# Substitutions in a minibinder against 7,8-dihydroneopterin aldolase

The starting design is a 71-residue minibinder that lays two helices against 7,8-dihydroneopterin aldolase from Gammaproteobacteria. All structures and binding effects described here are computed, not measured.

Target sequence: MDKLQIAGLRVSAVIGVHAWERQLRQPLLIDLSLEMDATAAAASDQIDDALDYGAVARRVTELIETSSFQLIETLAESIASTVLDEFAPASITVKIDKPGAVPRAQGVSIEIKRS

Starting binder: SEPERQFLKTKIEIVENQLIDMRALLAELKAAGDPSLAKEIDELEEGIRNHEAILEYIKEQLAEVERRMRQ

Predicted starting complex, target first:
Amino acid sequence: MDKLQIAGLRVSAVIGVHAWERQLRQPLLIDLSLEMDATAAAASDQIDDALDYGAVARRVTELIETSSFQLIETLAESIASTVLDEFAPASITVKIDKPGAVPRAQGVSIEIKRS
Amino acid sequence: SEPERQFLKTKIEIVENQLIDMRALLAELKAAGDPSLAKEIDELEEGIRNHEAILEYIKEQLAEVERRMRQ
């Protein structure tokens, strides 16, 4: 199974449990890895045969920017289910990095895989 | 390494920009003069202190990476 990766997507979201977190957008770093079969697109060189990674990135960006989840776990699940439903890859891995979430750490991250 | 250096620089930018927004919100909340906002102000002040500590930590890590790259 081939992999398509969108790395280092920077998107701001309302995320977290604290009152100030409900009022401010916080930048998140997002990595997506989609398992898919690239054979047909490679053979035809036709965009209609390819997984549209630009559309995936735009849809995930829109989802994150309009979300207000408390937990990064919930946001990651929402991203995974949306991409599976709308783009039908064989699987998706979502990693969300929340910088500034924990003192003395570079950030907190969650990584999930769904198929 | 250069990827590690760039990653740390990106996180510094993110935390610095977040601090700007947090401090602006803090000023707004304090200017309201509303005692019912006391808990939110306290939580935001703690959040600012935490982000300041994180920023200092990441800057130290970046300085260490850059020192190694000069050798």
């Amino acid at each position: 199974m081939d992999k398509l990766q969108i790395a280092g997507l920077r998107v701001s979201a309302v995320i977290g449990v604290h009152a100030w977190e409900r009022q401010l957008r916080q930048p998140l770093l997002i990595d997506l890895s989609l398992e898919m079969d690239a054979t047909a697109a490679a053979a035809s060189d036709q965009i209609d045969d390819a997984l549209d990674y630009g559309a995936v990135a735009r849809r995930v960006t829109e989802l994150i920017e309009t979300s207000s989840f408390q937990l990064i776990e919930t946001l990651a699940e929402s991203i995974a289910s949306t991409v599976l439903d709308e783009f039908a890859p064989a699987s998706i891995t979502v990693k969300i990095d929340k910088p500034g979430a924990v003192p003395r750490a570079q950030g907190v991250s969650i990584e999930i895989k769904r198929s | 390494s250069e990827p590690e250096r760039q990653f740390l620089k990106t996180k510094i930018e993110i935390v610095e920009n977040q601090l700007i927004d947090m401090r602006a919100l803090l000023a707004e909340l304090k200017a309201a003069g509303d005692p019912s906002l006391a808990k939110e102000i306290d939580e935001l002040e703690e959040g600012i202190r935490n982000h300041e500590a994180i920023l200092e930590y990441i800057k130290e890590q970046l300085a260490e990476v850059e020192r190694r790259m000069r050798q």

Helix 1 crosses the target's strands, where binder K11 and E13 form salt bridges with target D97 and R10, respectively. Helix 2 follows the target loop from G100 to Q106, and both helices meet target W20.

Each mutant is made from, and compared with, the best design so far, called the incumbent. Residues belong to the binder unless marked as the target's.

## E13D+L44F

E13 pairs with target R10, and L44 rests on target W20. What comes of a shorter acid and an aromatic ring?

The mutant ranks worse than the start. D13 keeps the salt bridge and F44 adds target A19, but L25 loses target W20. The ring may crowd its neighbor, though neither substitution is tested alone.

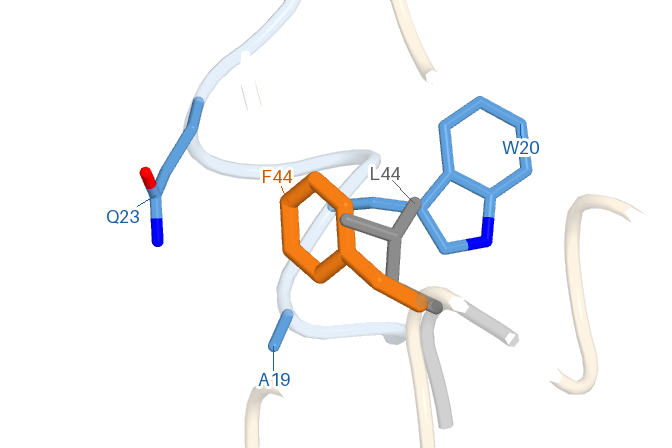
L44F is shown with the old side chain gray, the new one orange, and target A19, W20 and Q23 blue. Dashes in these pictures mark polar contacts in a single prediction; some don't hold up in repeat predictions, and the text doesn't count them.

## I14F+M22A

I14 nestles among target R10, P27, L29 and P99, while M22 touches target W20. How does enlarging one and trimming the other fare?

The pair is computed to be unfavorable. No reliable bound arrangement emerges, so contacts cannot explain the result.

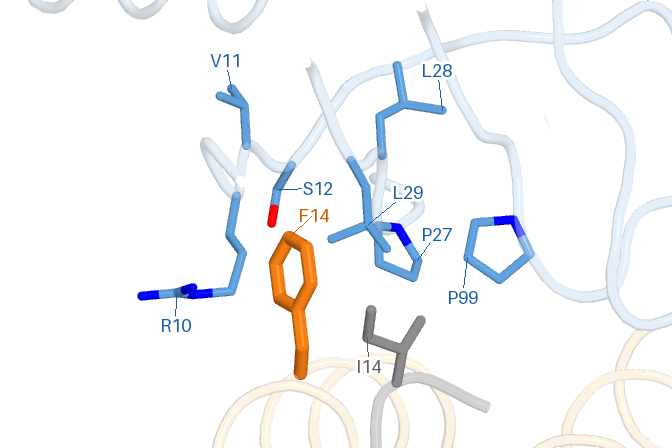
I14F appears among target R10, P27, L29 and P99.

## F7Y+E13R+E43Q

F7 grazes target D97 and Q106, E13 pairs with target R10, and E43 skims target H18, A19 and W20. What if they gain a hydroxyl, reverse charge and lose charge, respectively?

The combination is predicted to be harmful. Y7 hydrogen-bonds to target D97 and Q43 stays peripheral, but R13 loses the salt bridge. Placing an arginine near target R10 is a plausible cost.

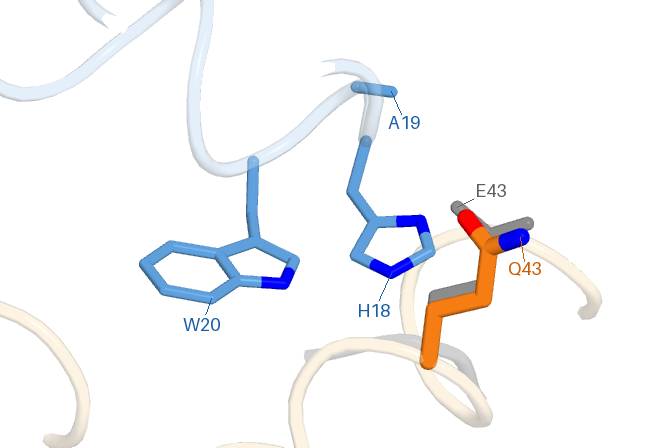
E43Q lies beside target H18, A19 and W20.

## F7R

F7 only brushes target D97 and Q106. How does arginine compare?

It is expected to enhance affinity, and this mutant becomes the incumbent. R7 lies against target L29 and forms salt bridges with target D31 and D97, while T10 also reaches target L29. Pairing with both acids probably outweighs repulsion from nearby target K95.

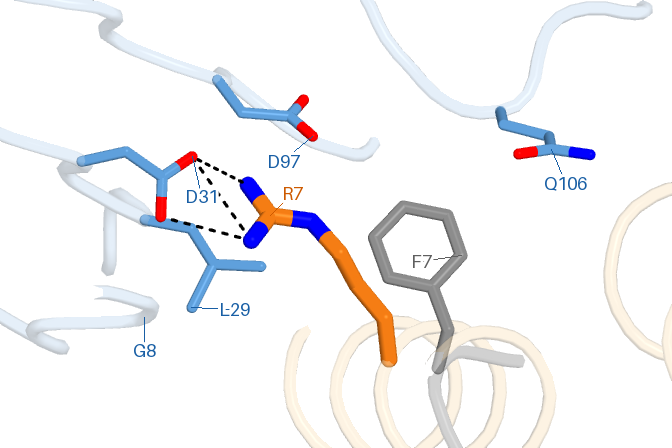
F7R is drawn with target L29, D31 and D97.

## R7Y+Y57V

R7 bridges target D31 and D97, and Y57 covers target R104, A105 and Q106. What happens with tyrosine and valine in their places?

The mutant is inferior by the score. Y7 trades the salt bridges for a hydrogen bond to target D97, and V57 has no lasting contact. Either loss could be responsible.

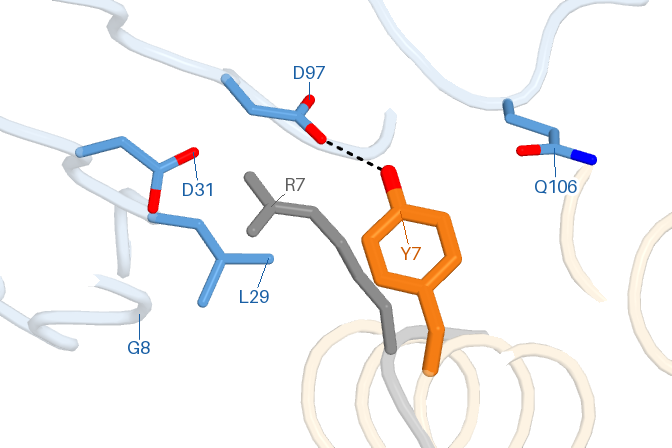
R7Y faces target L29, D31 and D97.

## I14V+L44Y

I14 contacts target R10, P27, L29 and P99, and L44 meets target W20. What follows from shrinking the first and enlarging the second?

The mutant ranks far worse. V14 retains only the two prolines. Y44 adds target A19, but L25 loses target W20 and E40 loses its hydrogen bond to target Q23. Looser packing at 14 and crowding at 44 may both contribute.

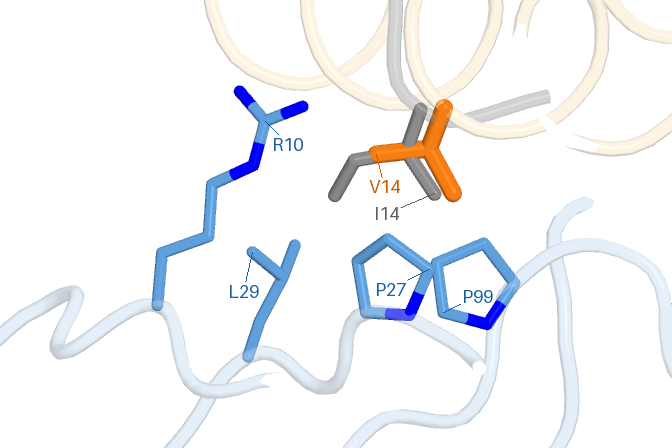
I14V sits among target R10, P27, L29 and P99.

## E43H+Q61H

E43 lightly touches target H18, A19 and W20, as Q61 does target Q106. What do two histidines bring?

They are expected to reduce affinity. H43 leans on target H18 and H61 hydrogen-bonds to target Q106, while K11 loses target P99. These mixed changes offer no clear explanation.

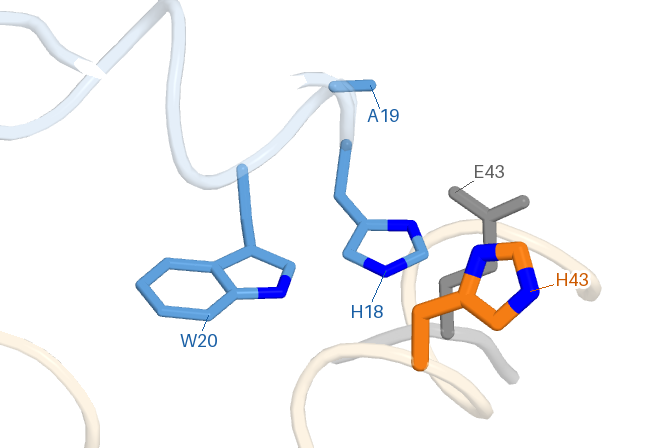
E43H appears with target H18, A19 and W20.

## R7M+K11Y

R7 and K11 both touch target L29 and pair with target D97, and R7 also pairs with target D31. How do uncharged replacements perform?

They are computed to be unfavorable. M7 makes no stable contact, although Y11 keeps its packing and hydrogen-bonds to target D97. The likely cost is leaving the target's acids without these positive partners.

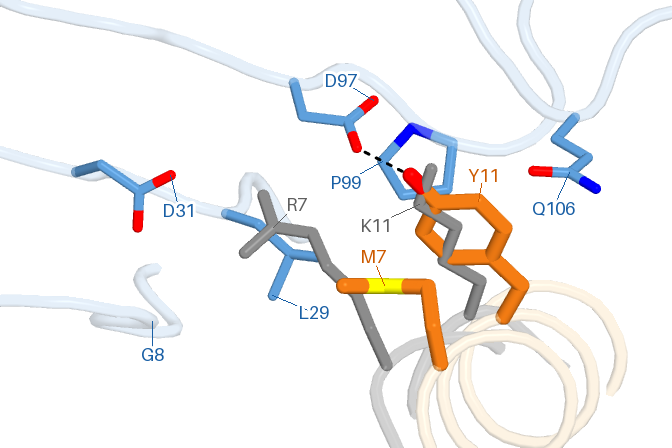
R7M+K11Y is shown near target L29, D31, D97 and P99.

## N17E+I54S

N17 just reaches target R10, and I54 rests on target G100, V102 and P103. What is the effect of an acid at 17 and a small polar residue at 54?

The mutant ranks far better and becomes the incumbent. E17 takes over the salt bridge to target R10 from E13. S54 hydrogen-bonds to the backbone of target A105, while V15, A53 and K11 gain contacts with target G100, P103 and Q106, respectively. Serine may let the helices settle closer to this loop, though this mutant alone cannot apportion credit.

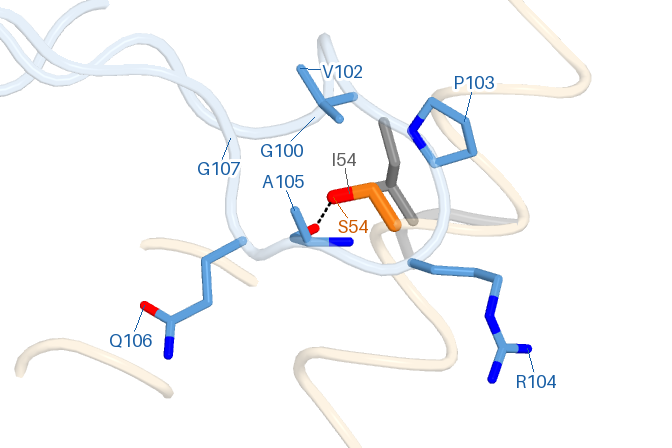
I54S lies by target G100, V102, P103 and A105.

## N50Y+S54Q

N50 touches target P103, and S54 contacts target G100 and A105. What do larger side chains do here?

They are predicted to be harmful. Y50 stays on target P103 and Q54 bonds to the backbone of target G100 and A105, but K11 and V15 lose target P99, and K11 its bond to target Q106. The added bulk may hold helix 1 away.

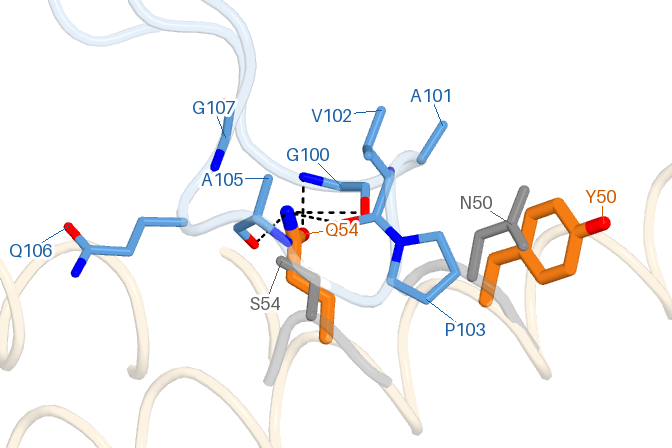
N50Y+S54Q is drawn with target G100, P103 and A105.

## Q18F

Q18 hydrogen-bonds to target Q26. How does a nonpolar ring compare?

It ranks about the same, so the incumbent stays. F18 spreads over target W20, L24, Q26 and P27, and the wider packing perhaps offsets the lost bond.

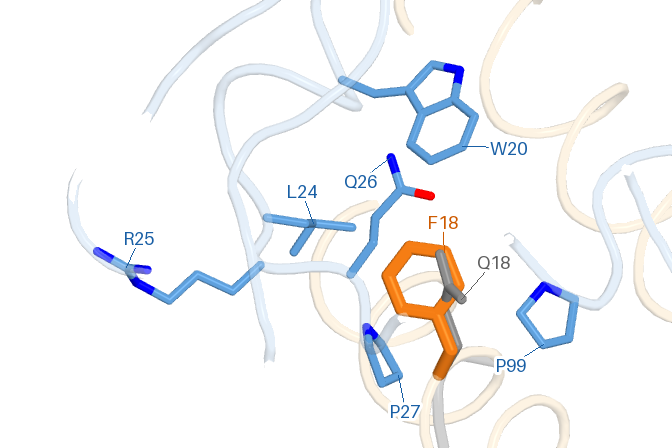
Q18F appears among target W20, L24, Q26 and P27.

## I14L

I14 touches target R10, P27, L29 and P99. Does moving its branch point matter?

The substitution is predicted to be harmless, but is not kept. L14 retains all but target R10, whose salt bridge passes from E17 to E13. Leucine seems to fill the site comparably.

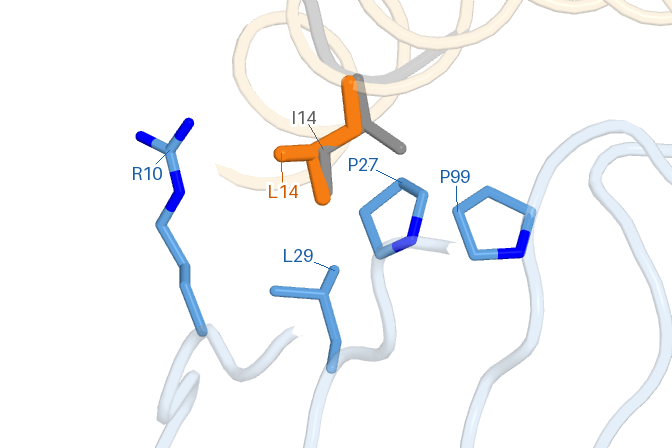
I14L is shown with target R10, P27, L29 and P99.

## E17N

E17 pairs with target R10. What happens when asparagine returns?

The mutant is level by the score, and the incumbent remains. N17 hardly reaches target R10, but E13 resumes the salt bridge. The acid at 17 thus appears dispensable, pointing to I54S as the source of the earlier large gain.

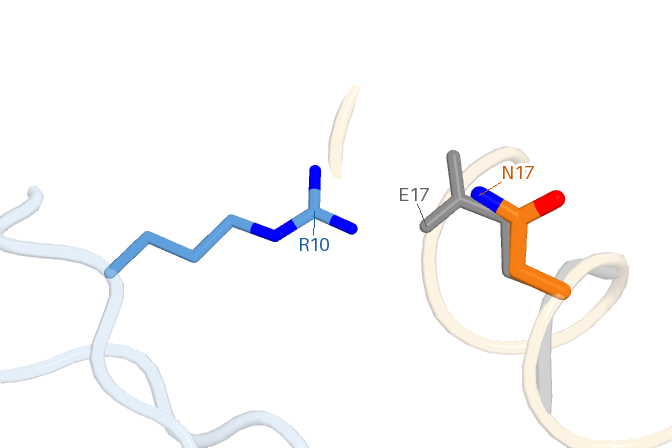
E17N lies next to target R10.

## I14L+E17N+Q18F

I14 sits on the target's strands, E17 pairs with target R10, and Q18 bonds to target Q26. What do three individually neutral substitutions do together?

The mutant is superior by the score, and all three are carried forward. L14 touches target P27 and L29, and F18 covers target W20, L24, Q26 and P27. N17 leaves target R10 to T10 and E13, while E43 bonds to target H18. Positions 14 and 18 are a helical turn apart, so leucine and phenylalanine may fit better as a pair.

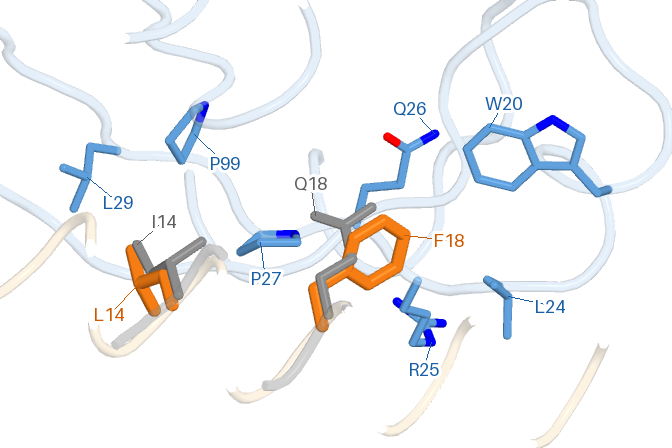
I14L+Q18F is drawn with target W20, L24, Q26, P27 and L29.

## F18L

F18 spans target W20, L24, Q26 and P27. How does a smaller hydrophobic residue fare?

It is computed to be neutral, and F18 stays. L18 reaches only target Q26 and P27, but H51 now touches target W20, possibly compensating.

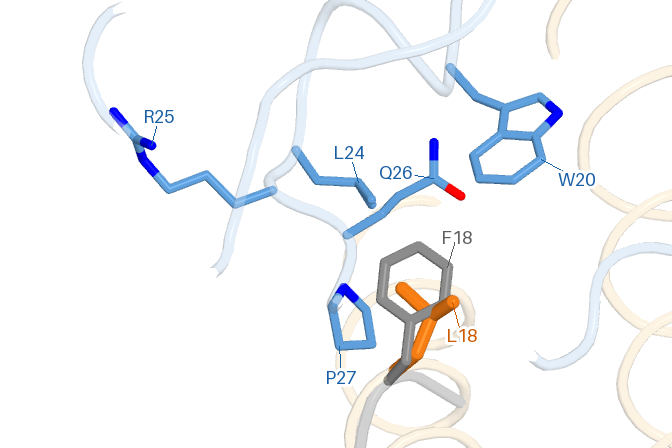
F18L sits near target W20, L24, Q26 and P27.

## L29V+E43H

Binder L29 grazes target Q23, and E43 hydrogen-bonds to target H18. What changes with valine and histidine?

Affinity is expected to stay about the same, and neither is kept. V29 has no lasting contact. H43 preserves the bond to target H18, and its backbone bonds to target W20. E40 loses target W20 and H51 loses target A101, so gains and losses may cancel.

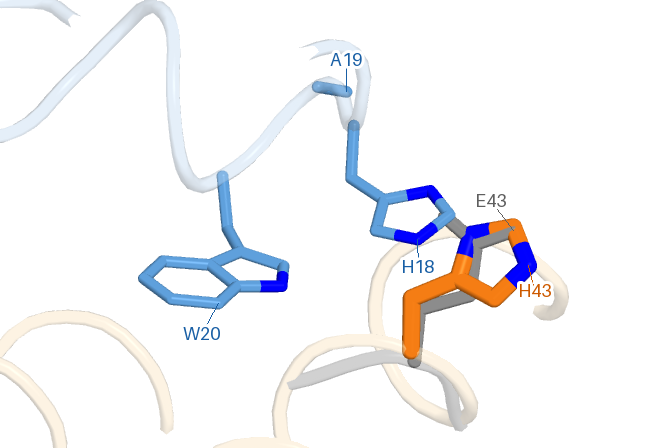
E43H is shown beside target H18, A19 and W20.

## D34R+E43D

D34, in the binder's loop, has no regular target partner, while E43 bonds to target H18. Do a charge reversal and a shorter acid matter?

The mutant ranks alongside the incumbent, which stays. R34 remains unengaged and D43 only brushes target H18 and W20, suggesting that the lost bond contributes little.

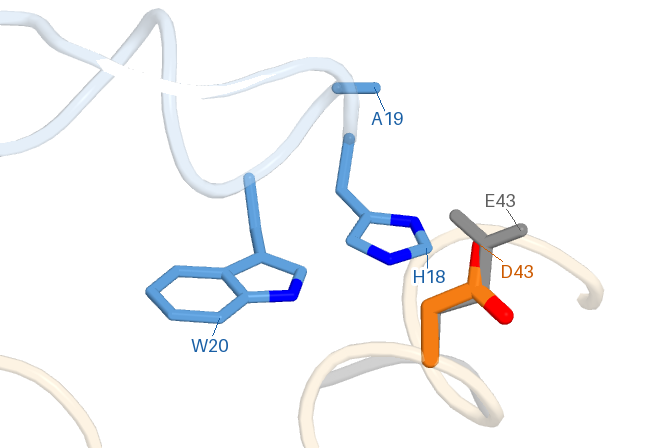
E43D appears near target H18, A19 and W20.

## T10V+D42A+E43D

T10 touches target R10 and L29, D42 lacks a consistent contact, and E43 bonds to target H18. What results from two nonpolar replacements and the shorter acid?

They are predicted to be harmless, with no gain to carry forward. V10 keeps threonine's contacts, probably through its similar shape. A42 stays unengaged, and D43 again gives up the bond.

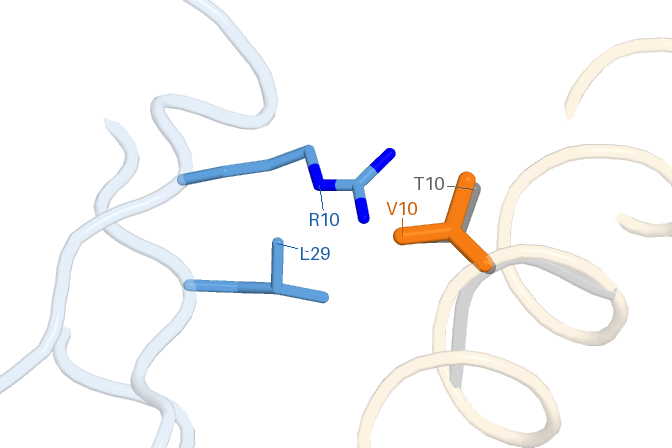
T10V lies against target R10 and L29.

## What the predictions favor

The best design overall is F7R+I14L+Q18F+I54S, which ranks far better than the start and has a confidently predicted interface.

Final binder: SEPERQRLKTKIELVENFLIDMRALLAELKAAGDPSLAKEIDELEEGIRNHEASLEYIKEQLAEVERRMRQ

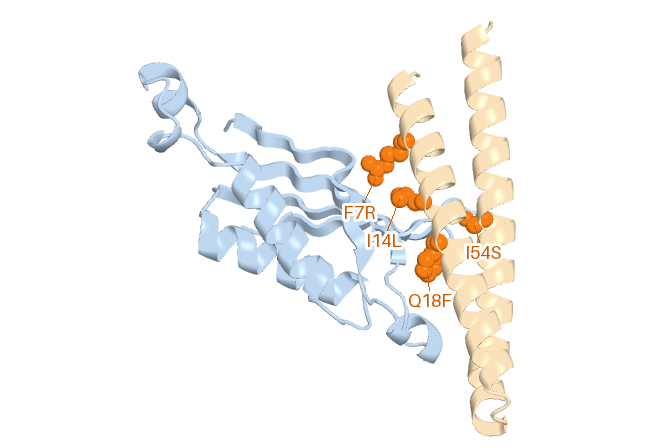
The final complex shows the target in pale blue and the binder in pale orange, with side chains that differ from the start as orange spheres.

Along the target's strands, the predictions favor positive side chains at binder positions 7 and 11, facing the acidic patch of target D31 and D97. One acid, at 13 or 17, appears sufficient for target R10. Position 14 suits isoleucine or leucine, with leucine favored in the company of N17 and F18.

Against the target's loop, they favor a small hydrogen-bonding residue at 54, with Y57 covering target R104 to Q106. Around target W20, the best design uses hydrophobic F18, M22, L25 and L44, although leucine also serves at 18. Binder positions 10, 29, 34, 42 and 43 tolerate some variation.

The changes to avoid are inferred from mutants with several substitutions, so each is less certain: removing positive charge at 7 and 11, arginine at 13, valine or phenylalanine at 14, aromatic rings at 44, added bulk at 50 and 54, and trimming M22 or Y57.